An exposed isoleucine sits on a helix at one end of this site on NADH-quinone oxidoreductase subunit E from Acetobacteraceae. All structures and outcomes described here were computed, and none was measured in an experiment.

Target: MSTAELTAQGAELPPDLVQTFIDMAHHEHHARGASIEALRLVQERFGWISDAHLAHTARILGMSQADLDGIATYFNLLFRKPVGKKVIMLCDSVSCYIMGQEQTRERLCKKLGVKVGETTPDGEFTLLPIVCLGHCDHAPAMLIGKDLYGPVRPEDIDAIIDEAREKTQ

Starting minibinder: MDEELLRKAEKYYKRQKRLYKEAIEEEEPEEVLRVLKHHYYTSKLLLDVVRNNFGFSEEKIEWLVNKHAKELAGMDRFDYLFDKANR

Computed backbone of the complex, before any changes:
């Protein structure tokens, strides 16, 4: 079964989100002011932002799809592809690299059985890079969902991931 | 150690230290201060690596210096584009 078969494809936005976005567009003099929050709400509801969601949001906000897509792809925390149940964001900054990010990344990839940018076969985790977590004095840093970790050493990985699998699962 | 890499790392550190100090004095918004603090800390750490090596190969140190240059060039753009997207 493909990942695409497990995700909602081609669905229009539900009526409550449509009304919310209409109200946001009416309140804002500039459609761009509403765009990031609208995309965040789509992602909160569906886990990621599909082409159909993007197109519908752009119509409501009076934006081109290209402009809205540019906003969606610029922000690391907005997902334009399906992701696992928990997203791991691993800091990719120079400070994290100096403090051992590569070794932590290697252990993390081994533990999960994936490369950066991939989703585990069981659909539990997606591993993504992030350019800055604002946590440089605790490098190497990473997020799992909303939980911030730092410093994360290779020897910490097994315990962190095992615990994350057990949370709310 | 490559004298040009040392010169670049020193240049980045001095510039980021100045920018952070000026941002504090000018009472810039907290999100600006947070990013500049990150760049200052990272530039300082990088300079320590260039000076002391800490077991990194010369190729790796060069890679880190070049990566930092790209990060510094993109940081203002990241925050700037985010603000533009919200206007």
């Amino acid at each position: 079964m493909s990942t695409a078969e497990l995700t909602a494809q081609g669905a229009e936005l539900p009526p409550d989100l449509v009304q919310t976005f209409i109200d946001m567009a009416h309140h804002e003099h500039h459609a761009r002011g509403a765009s990031i929050e609208a995309l965040r709400l789509v992602q909160e509801r569906f886990g990621w932002i599909s082409d159909a969601h993007l197109a519908h949001t752009a119509r409501i906000l009076g934006m081109s799809q290209a402009d809205l897509d540019g906003i969606a792809t610029y922000f690391n925390l907005l997902f334009r592809k399906p992701v696992g149940k928990k997203v791991i964001m691993l800091c990719d900054s120079v400070s994290c690299y100096i403090m051992g990010q590569e070794q932590t990344r290697e252990r993390l990839c081994k533990k999960l059985g994936v490369k950066v940018g991939e989703t585990t076969p069981d659909g539990e985790f997606t591993l993504l890079p992030i350019v800055c977590l604002g946590h440089c004095d605790h490098a190497p840093a990473m997020l799992i969902g909303k939980d911030l970790y730092g410093p994360v050493r290779p020897e910490d990985i097994d315990a962190i991931i095992d615990e994350a699998r057990e949370k709310t699962q | 150690m490559d004298e040009e890499l040392l010169r670049k790392a020193e240049k980045y550190y001095k510039r980021q230290k100045r920018l952070y100090k000026e941002a504090i004095e000018e009472e810039e918004p907290e999100e600006v201060l947070r990013v500049l603090k990150h760049h200052y800390y990272t530039s300082k750490l990088l300079l320590d690596v260039v000076r002391n090596n800490f077991g990194f190969s010369e190729e790796k140190i060069e890679w880190l210096v070049n990566k930092h240059a790209k990060e510094l060039a993109g940081m203002d753009r990241f925050d700037y584009l985010f603000d533009k997207a919200n206007r």

At the start, binder L45, V49, F56 and L64 gathered around that isoleucine, target I98, and the binder's second and third helices supplied most of the interface. Mutations always refer to the binder, and each variant was compared with the parent, meaning the best design so far.

L64->Y + E71->L ranked far worse. In the parent, L64 lay against target I98, while E71 hydrogen-bonded to the backbone of target V94. Leucine's side chain cannot make that bond, and tyrosine may have been too bulky, but the variant could not be placed reliably.

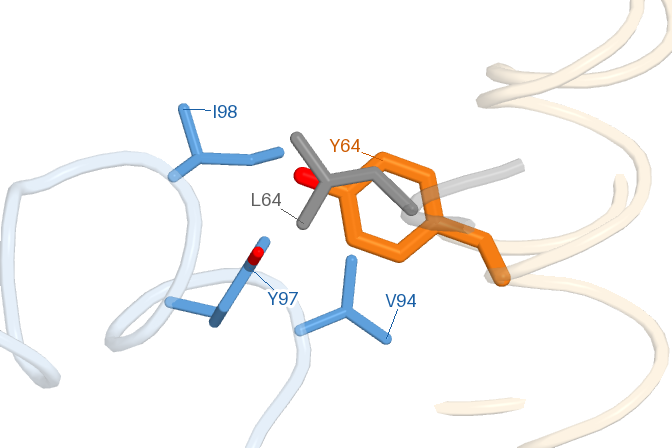
L64->Y is shown with the old side chain in gray, the new one in orange and target V94, Y97 and I98 in blue. Each close-up shows one of several predicted models, with close polar atoms joined by dashes; the discussion ignores those that don't recur across predictions.

With K60->N + R87->D, predicted binding was much weaker, and no dependable pose emerged. K60 had formed a salt bridge with target E102, whereas R87 had no lasting contact, so losing the charge at 60 seemed the likelier cause.

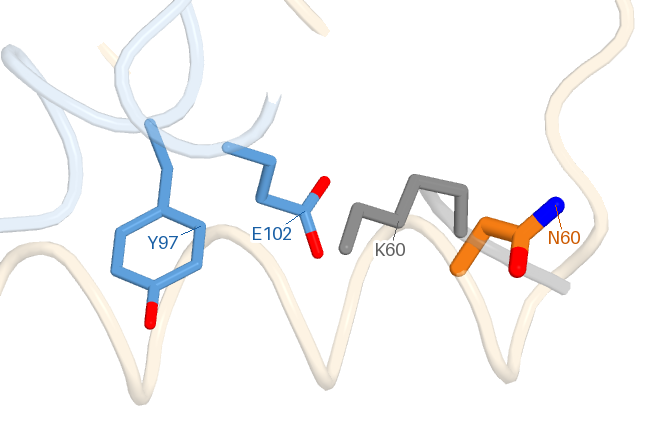
K60->N is overlaid on the parent's pose near target Y97 and E102.

Y41->I + L46->Q underperformed badly in silico. Y41 had rested on target C136, and L46 had grazed target I98. Removing a ring and making a greasy position polar may have disturbed helix 2, though the complex was too uncertain to tell.

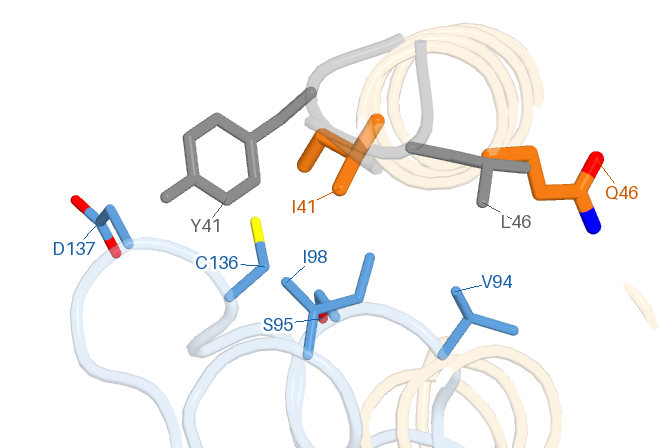
Y41->I + L46->Q is superimposed on the parent's pose beside target V94, I98 and C136.

L64->M + A85->G ranked worse. Methionine kept target I98 and also reached V94 and Y97, but the binder shifted and its K60 lost the bridge to target E102. Position 85 made no stable contact either way, although glycine could have loosened the helix.

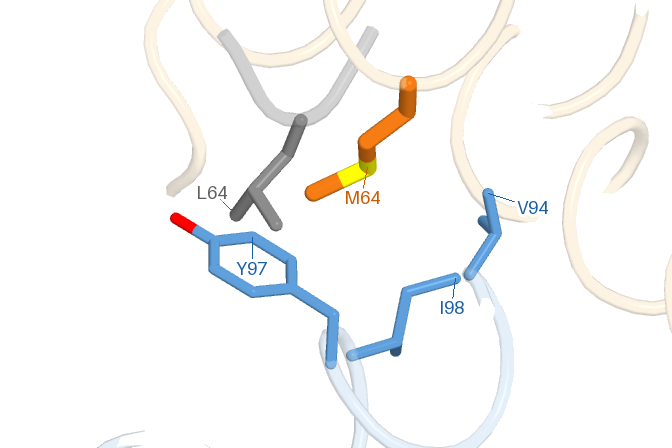
L64->M appears with target V94, Y97 and I98.

Predicted binding was far weaker for R77->E + F82->W. The backbone of R77 had hydrogen-bonded to target Y74, and F82 had leaned on target I36. Without a trustworthy pose, the charge reversal and the larger ring both remained suspects.

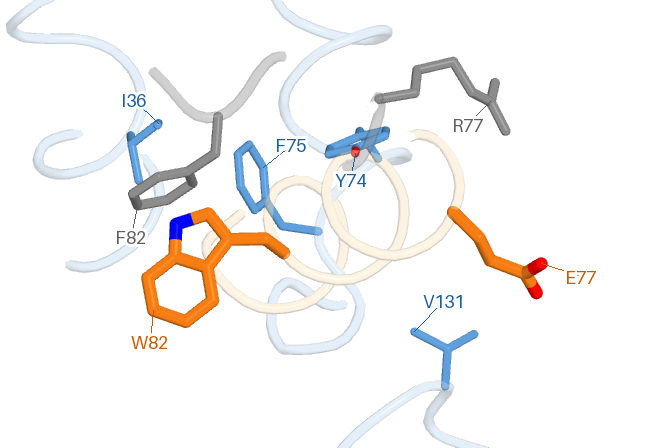
R77->E + F82->W is laid onto the parent's pose by target I36, Y74 and F75.

R77->E + F78->Y also ranked far worse and gave no reliable placement. F78 had only brushed target Y74. The recurrence of E77 cast suspicion on that charge reversal, though it was never tested alone.

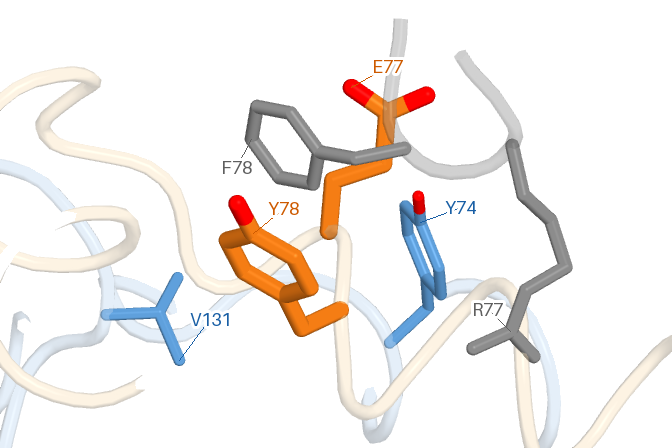
R77->E + F78->Y is set in the parent's pose near target Y74 and V131.

R34->M + G74->A outperformed the parent in silico and was carried forward. Where arginine had skimmed target G134, methionine settled against both G134 and C132, and the new alanine met target Y74. The binder shifted, bringing its F78 onto target F75, L81 onto target G70 and K84 into a salt bridge with target D67. Added nonpolar contact and a steadier helix 3 may both have contributed.

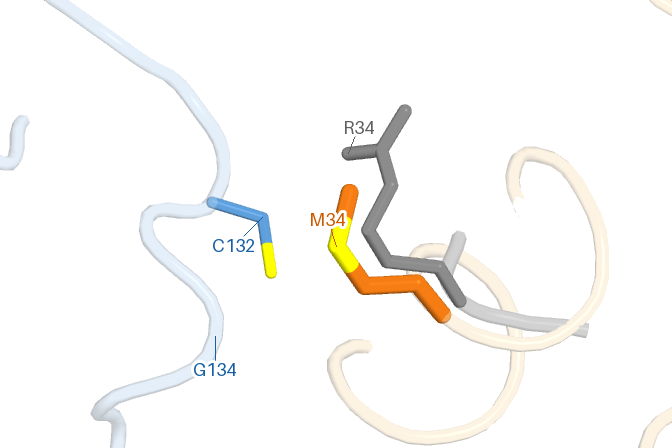
R34->M is shown by target C132 and G134, with the old binder laid onto the new pose.

V35->T + K67->Q weakened predicted binding. Threonine preserved the contact with target Y74. K67, however, had held target D92 through a salt bridge and a backbone hydrogen bond while lying along target V94 and Y97. The shorter, neutral glutamine merely grazed V94, which probably explained the decline.

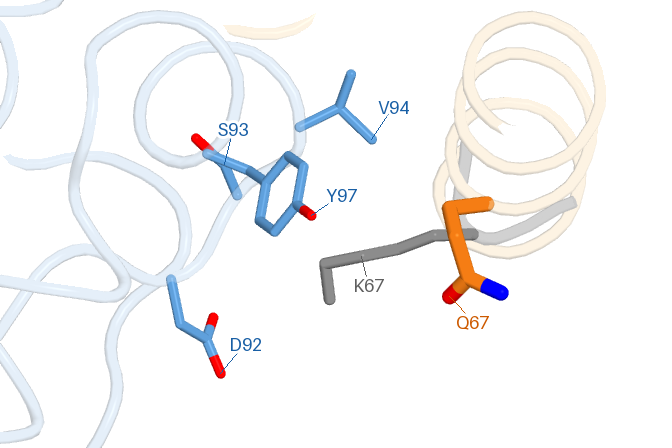
K67->Q is drawn with target D92, S93, V94 and Y97.

K60->R + H68->Q ranked better and became the parent. Arginine kept the bridge to target E102, while glutamine touched target V94 less than histidine had. Arginine may pair more favorably with the carboxylate, but the contacts offered no clear explanation.

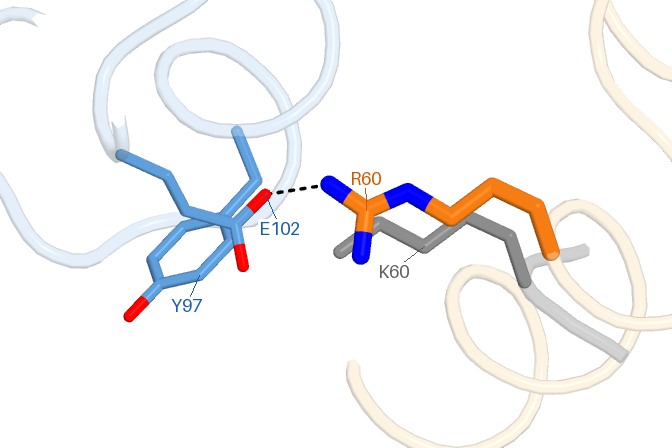
K60->R appears beside target Y97 and E102.

L36->T + D79->L strengthened predicted binding, and both mutations were kept. Neither position steadily touched the target before or after. Binder L64 replaced T42 against target V94, so the effect was presumably indirect.

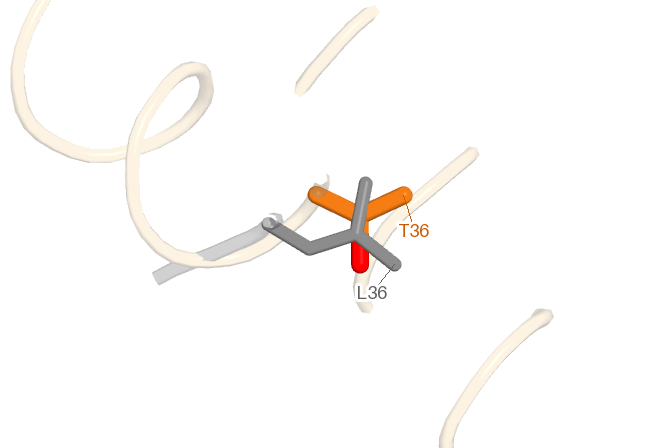
L36->T is shown with no target residue near enough to draw.

T42->M + A74->W underperformed in silico. Position 42 traded target S95 for V94, and tryptophan added target V131 to the Y74 contact. Binder L64 meanwhile lost target V94, suggesting that the extra bulk disturbed an existing fit.

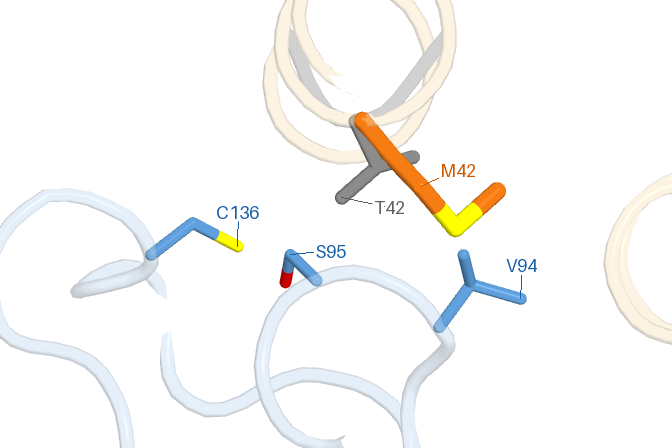
T42->M is pictured with target V94, S95 and C136.

L45->F + R60->S ranked far worse. Phenylalanine retained target S95 and I98 and added M99, but serine lost the salt bridge to target E102. As with K60->N, the missing positive charge was the more plausible cause.

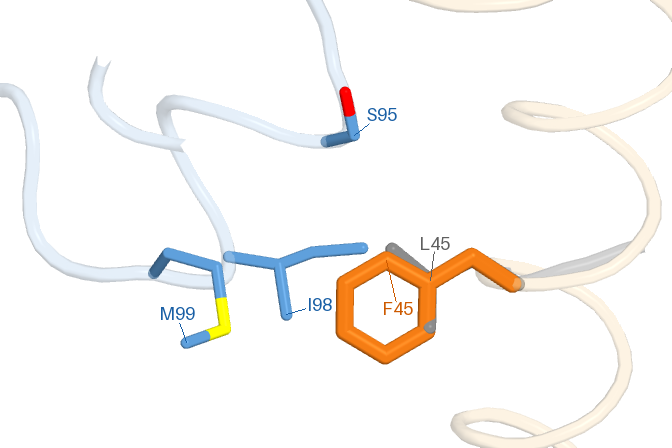
L45->F is shown beside target S95, I98 and M99.

For L64->Y + L81->V, predicted binding was much weaker. Tyrosine added target Y97 to V94 and I98, but valine scarcely reached target I71, where leucine had covered D67, G70 and I71. Binder E28, E31 and V35 also lost their contacts with target R32, F75 and Y74, respectively. New contacts around target D137 apparently did not compensate.

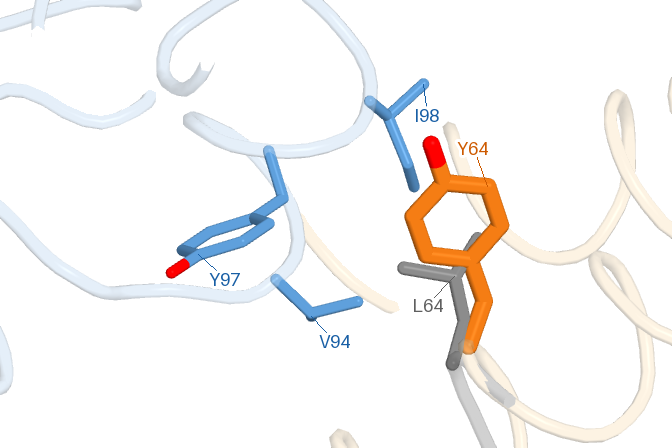
L64->Y appears with target V94, Y97 and I98.

E31->F + L45->H left the ranking about level, so the parent stayed. Phenylalanine lay against target I36 and F75 just as glutamate had. Histidine kept target S95 and I98, adding a hydrogen bond to S95 and contact with M99. Both replacements seemed to preserve the packing.

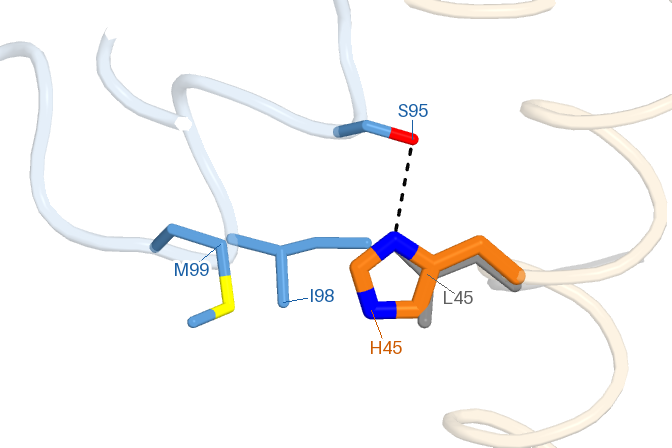
L45->H is drawn near target S95, I98 and M99.

L45->N + E71->W underperformed heavily in silico. Asparagine hydrogen-bonded to target S95 but, unlike histidine, gave up I98. Tryptophan exchanged the backbone bond to target V94 for one to target D92, while binder K67 lost its own bond to that backbone. Either disruption could have been costly.

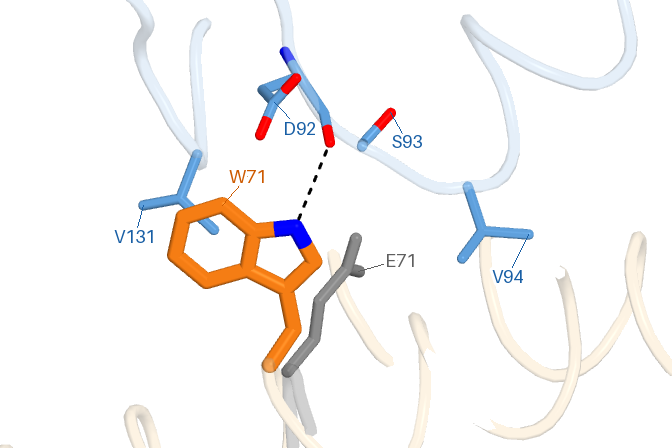
E71->W is shown among target D92, S93, V94 and V131.

F78->I + L81->D ranked far worse. Isoleucine held target Y74 and F75 but lost I71. Aspartate replaced leucine's packing with a negative charge near target D67, a likely repulsion, and binder E28 and P29 let go of target R32.

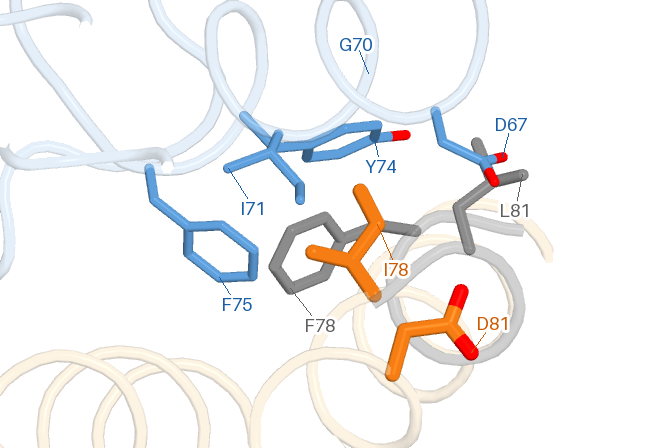
F78->I + L81->D appears with target D67, G70, I71, Y74 and F75.

Predicted binding was weaker with E28->V + F78->Y. Valine lost the salt bridge to target R32. Tyrosine kept the ring's contacts with target I71, Y74 and F75, but binder H39 lost its hydrogen bond to Y74, so either mutation could have been responsible.

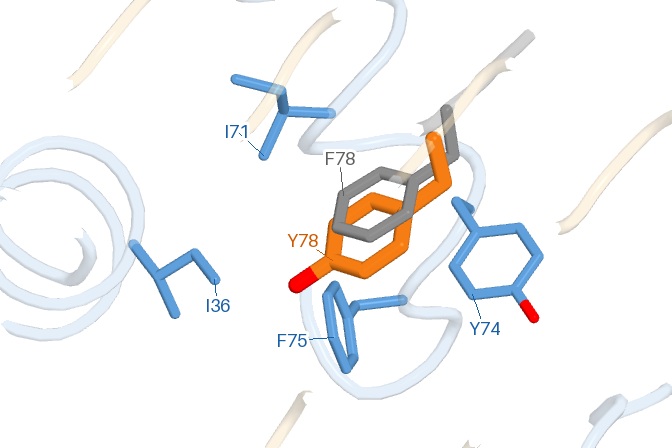
F78->Y is pictured with target I36, I71, Y74 and F75.

T42->A + W63->F ranked about the same and was not kept. Alanine only skimmed target V94 and S95, while phenylalanine still met target Y97, suggesting that a smaller ring sufficed. Binder K67 lost its salt bridge to target D92 and F56 left target I98, with no evident net cost.

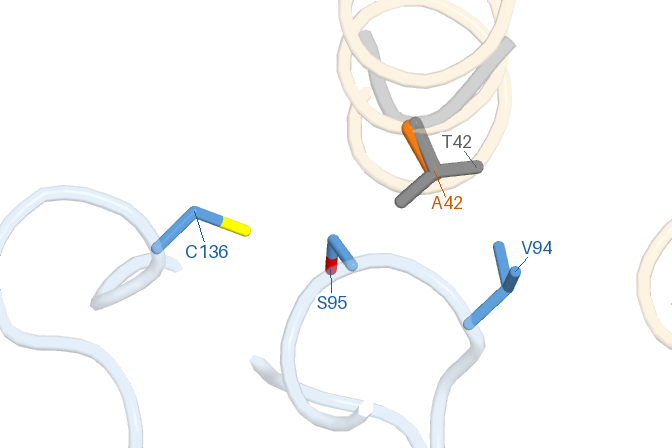
T42->A is shown near target V94, S95 and C136.

The best design overall carried R34->M + L36->T + K60->R + H68->Q + G74->A + D79->L. It ranked far better than the start and had a confidently predicted interface.

Final sequence: MDEELLRKAEKYYKRQKRLYKEAIEEEEPEEVLMVTKHHYYTSKLLLDVVRNNFGFSEERIEWLVNKQAKELAAMDRFLYLFDKANR

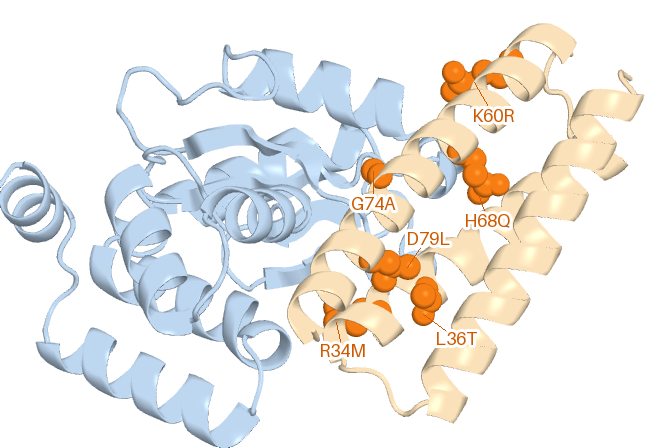
The final complex is shown with the target in pale blue, the binder in pale orange and side chains that differ from the start as orange spheres.

Because mutations came in pairs, the preferences of single positions remained inferences. The predictions favored a nonpolar cover over target V94, Y97 and I98, built from binder L45, V49, F56, L64 and an aromatic ring at 63, with histidine apparently tolerated at 45. Around it, they favored a long positive side chain at 60 for target E102, lysine at 67 for target D92 and its neighbors, and glutamate at 71 for the backbone of target V94.

Across the rest of the site, they favored methionine at 34 together with alanine at 74, phenylalanine at 78 and leucine at 81 over the patch around target I71, and an acid at 28 for target R32. They disfavored variants with a neutral residue at 60 or 67, an acid at 77 or 81, a shortened side chain at 81, methionine or tyrosine at 64, or tryptophan at 71 or 74, even when those variants made new contacts.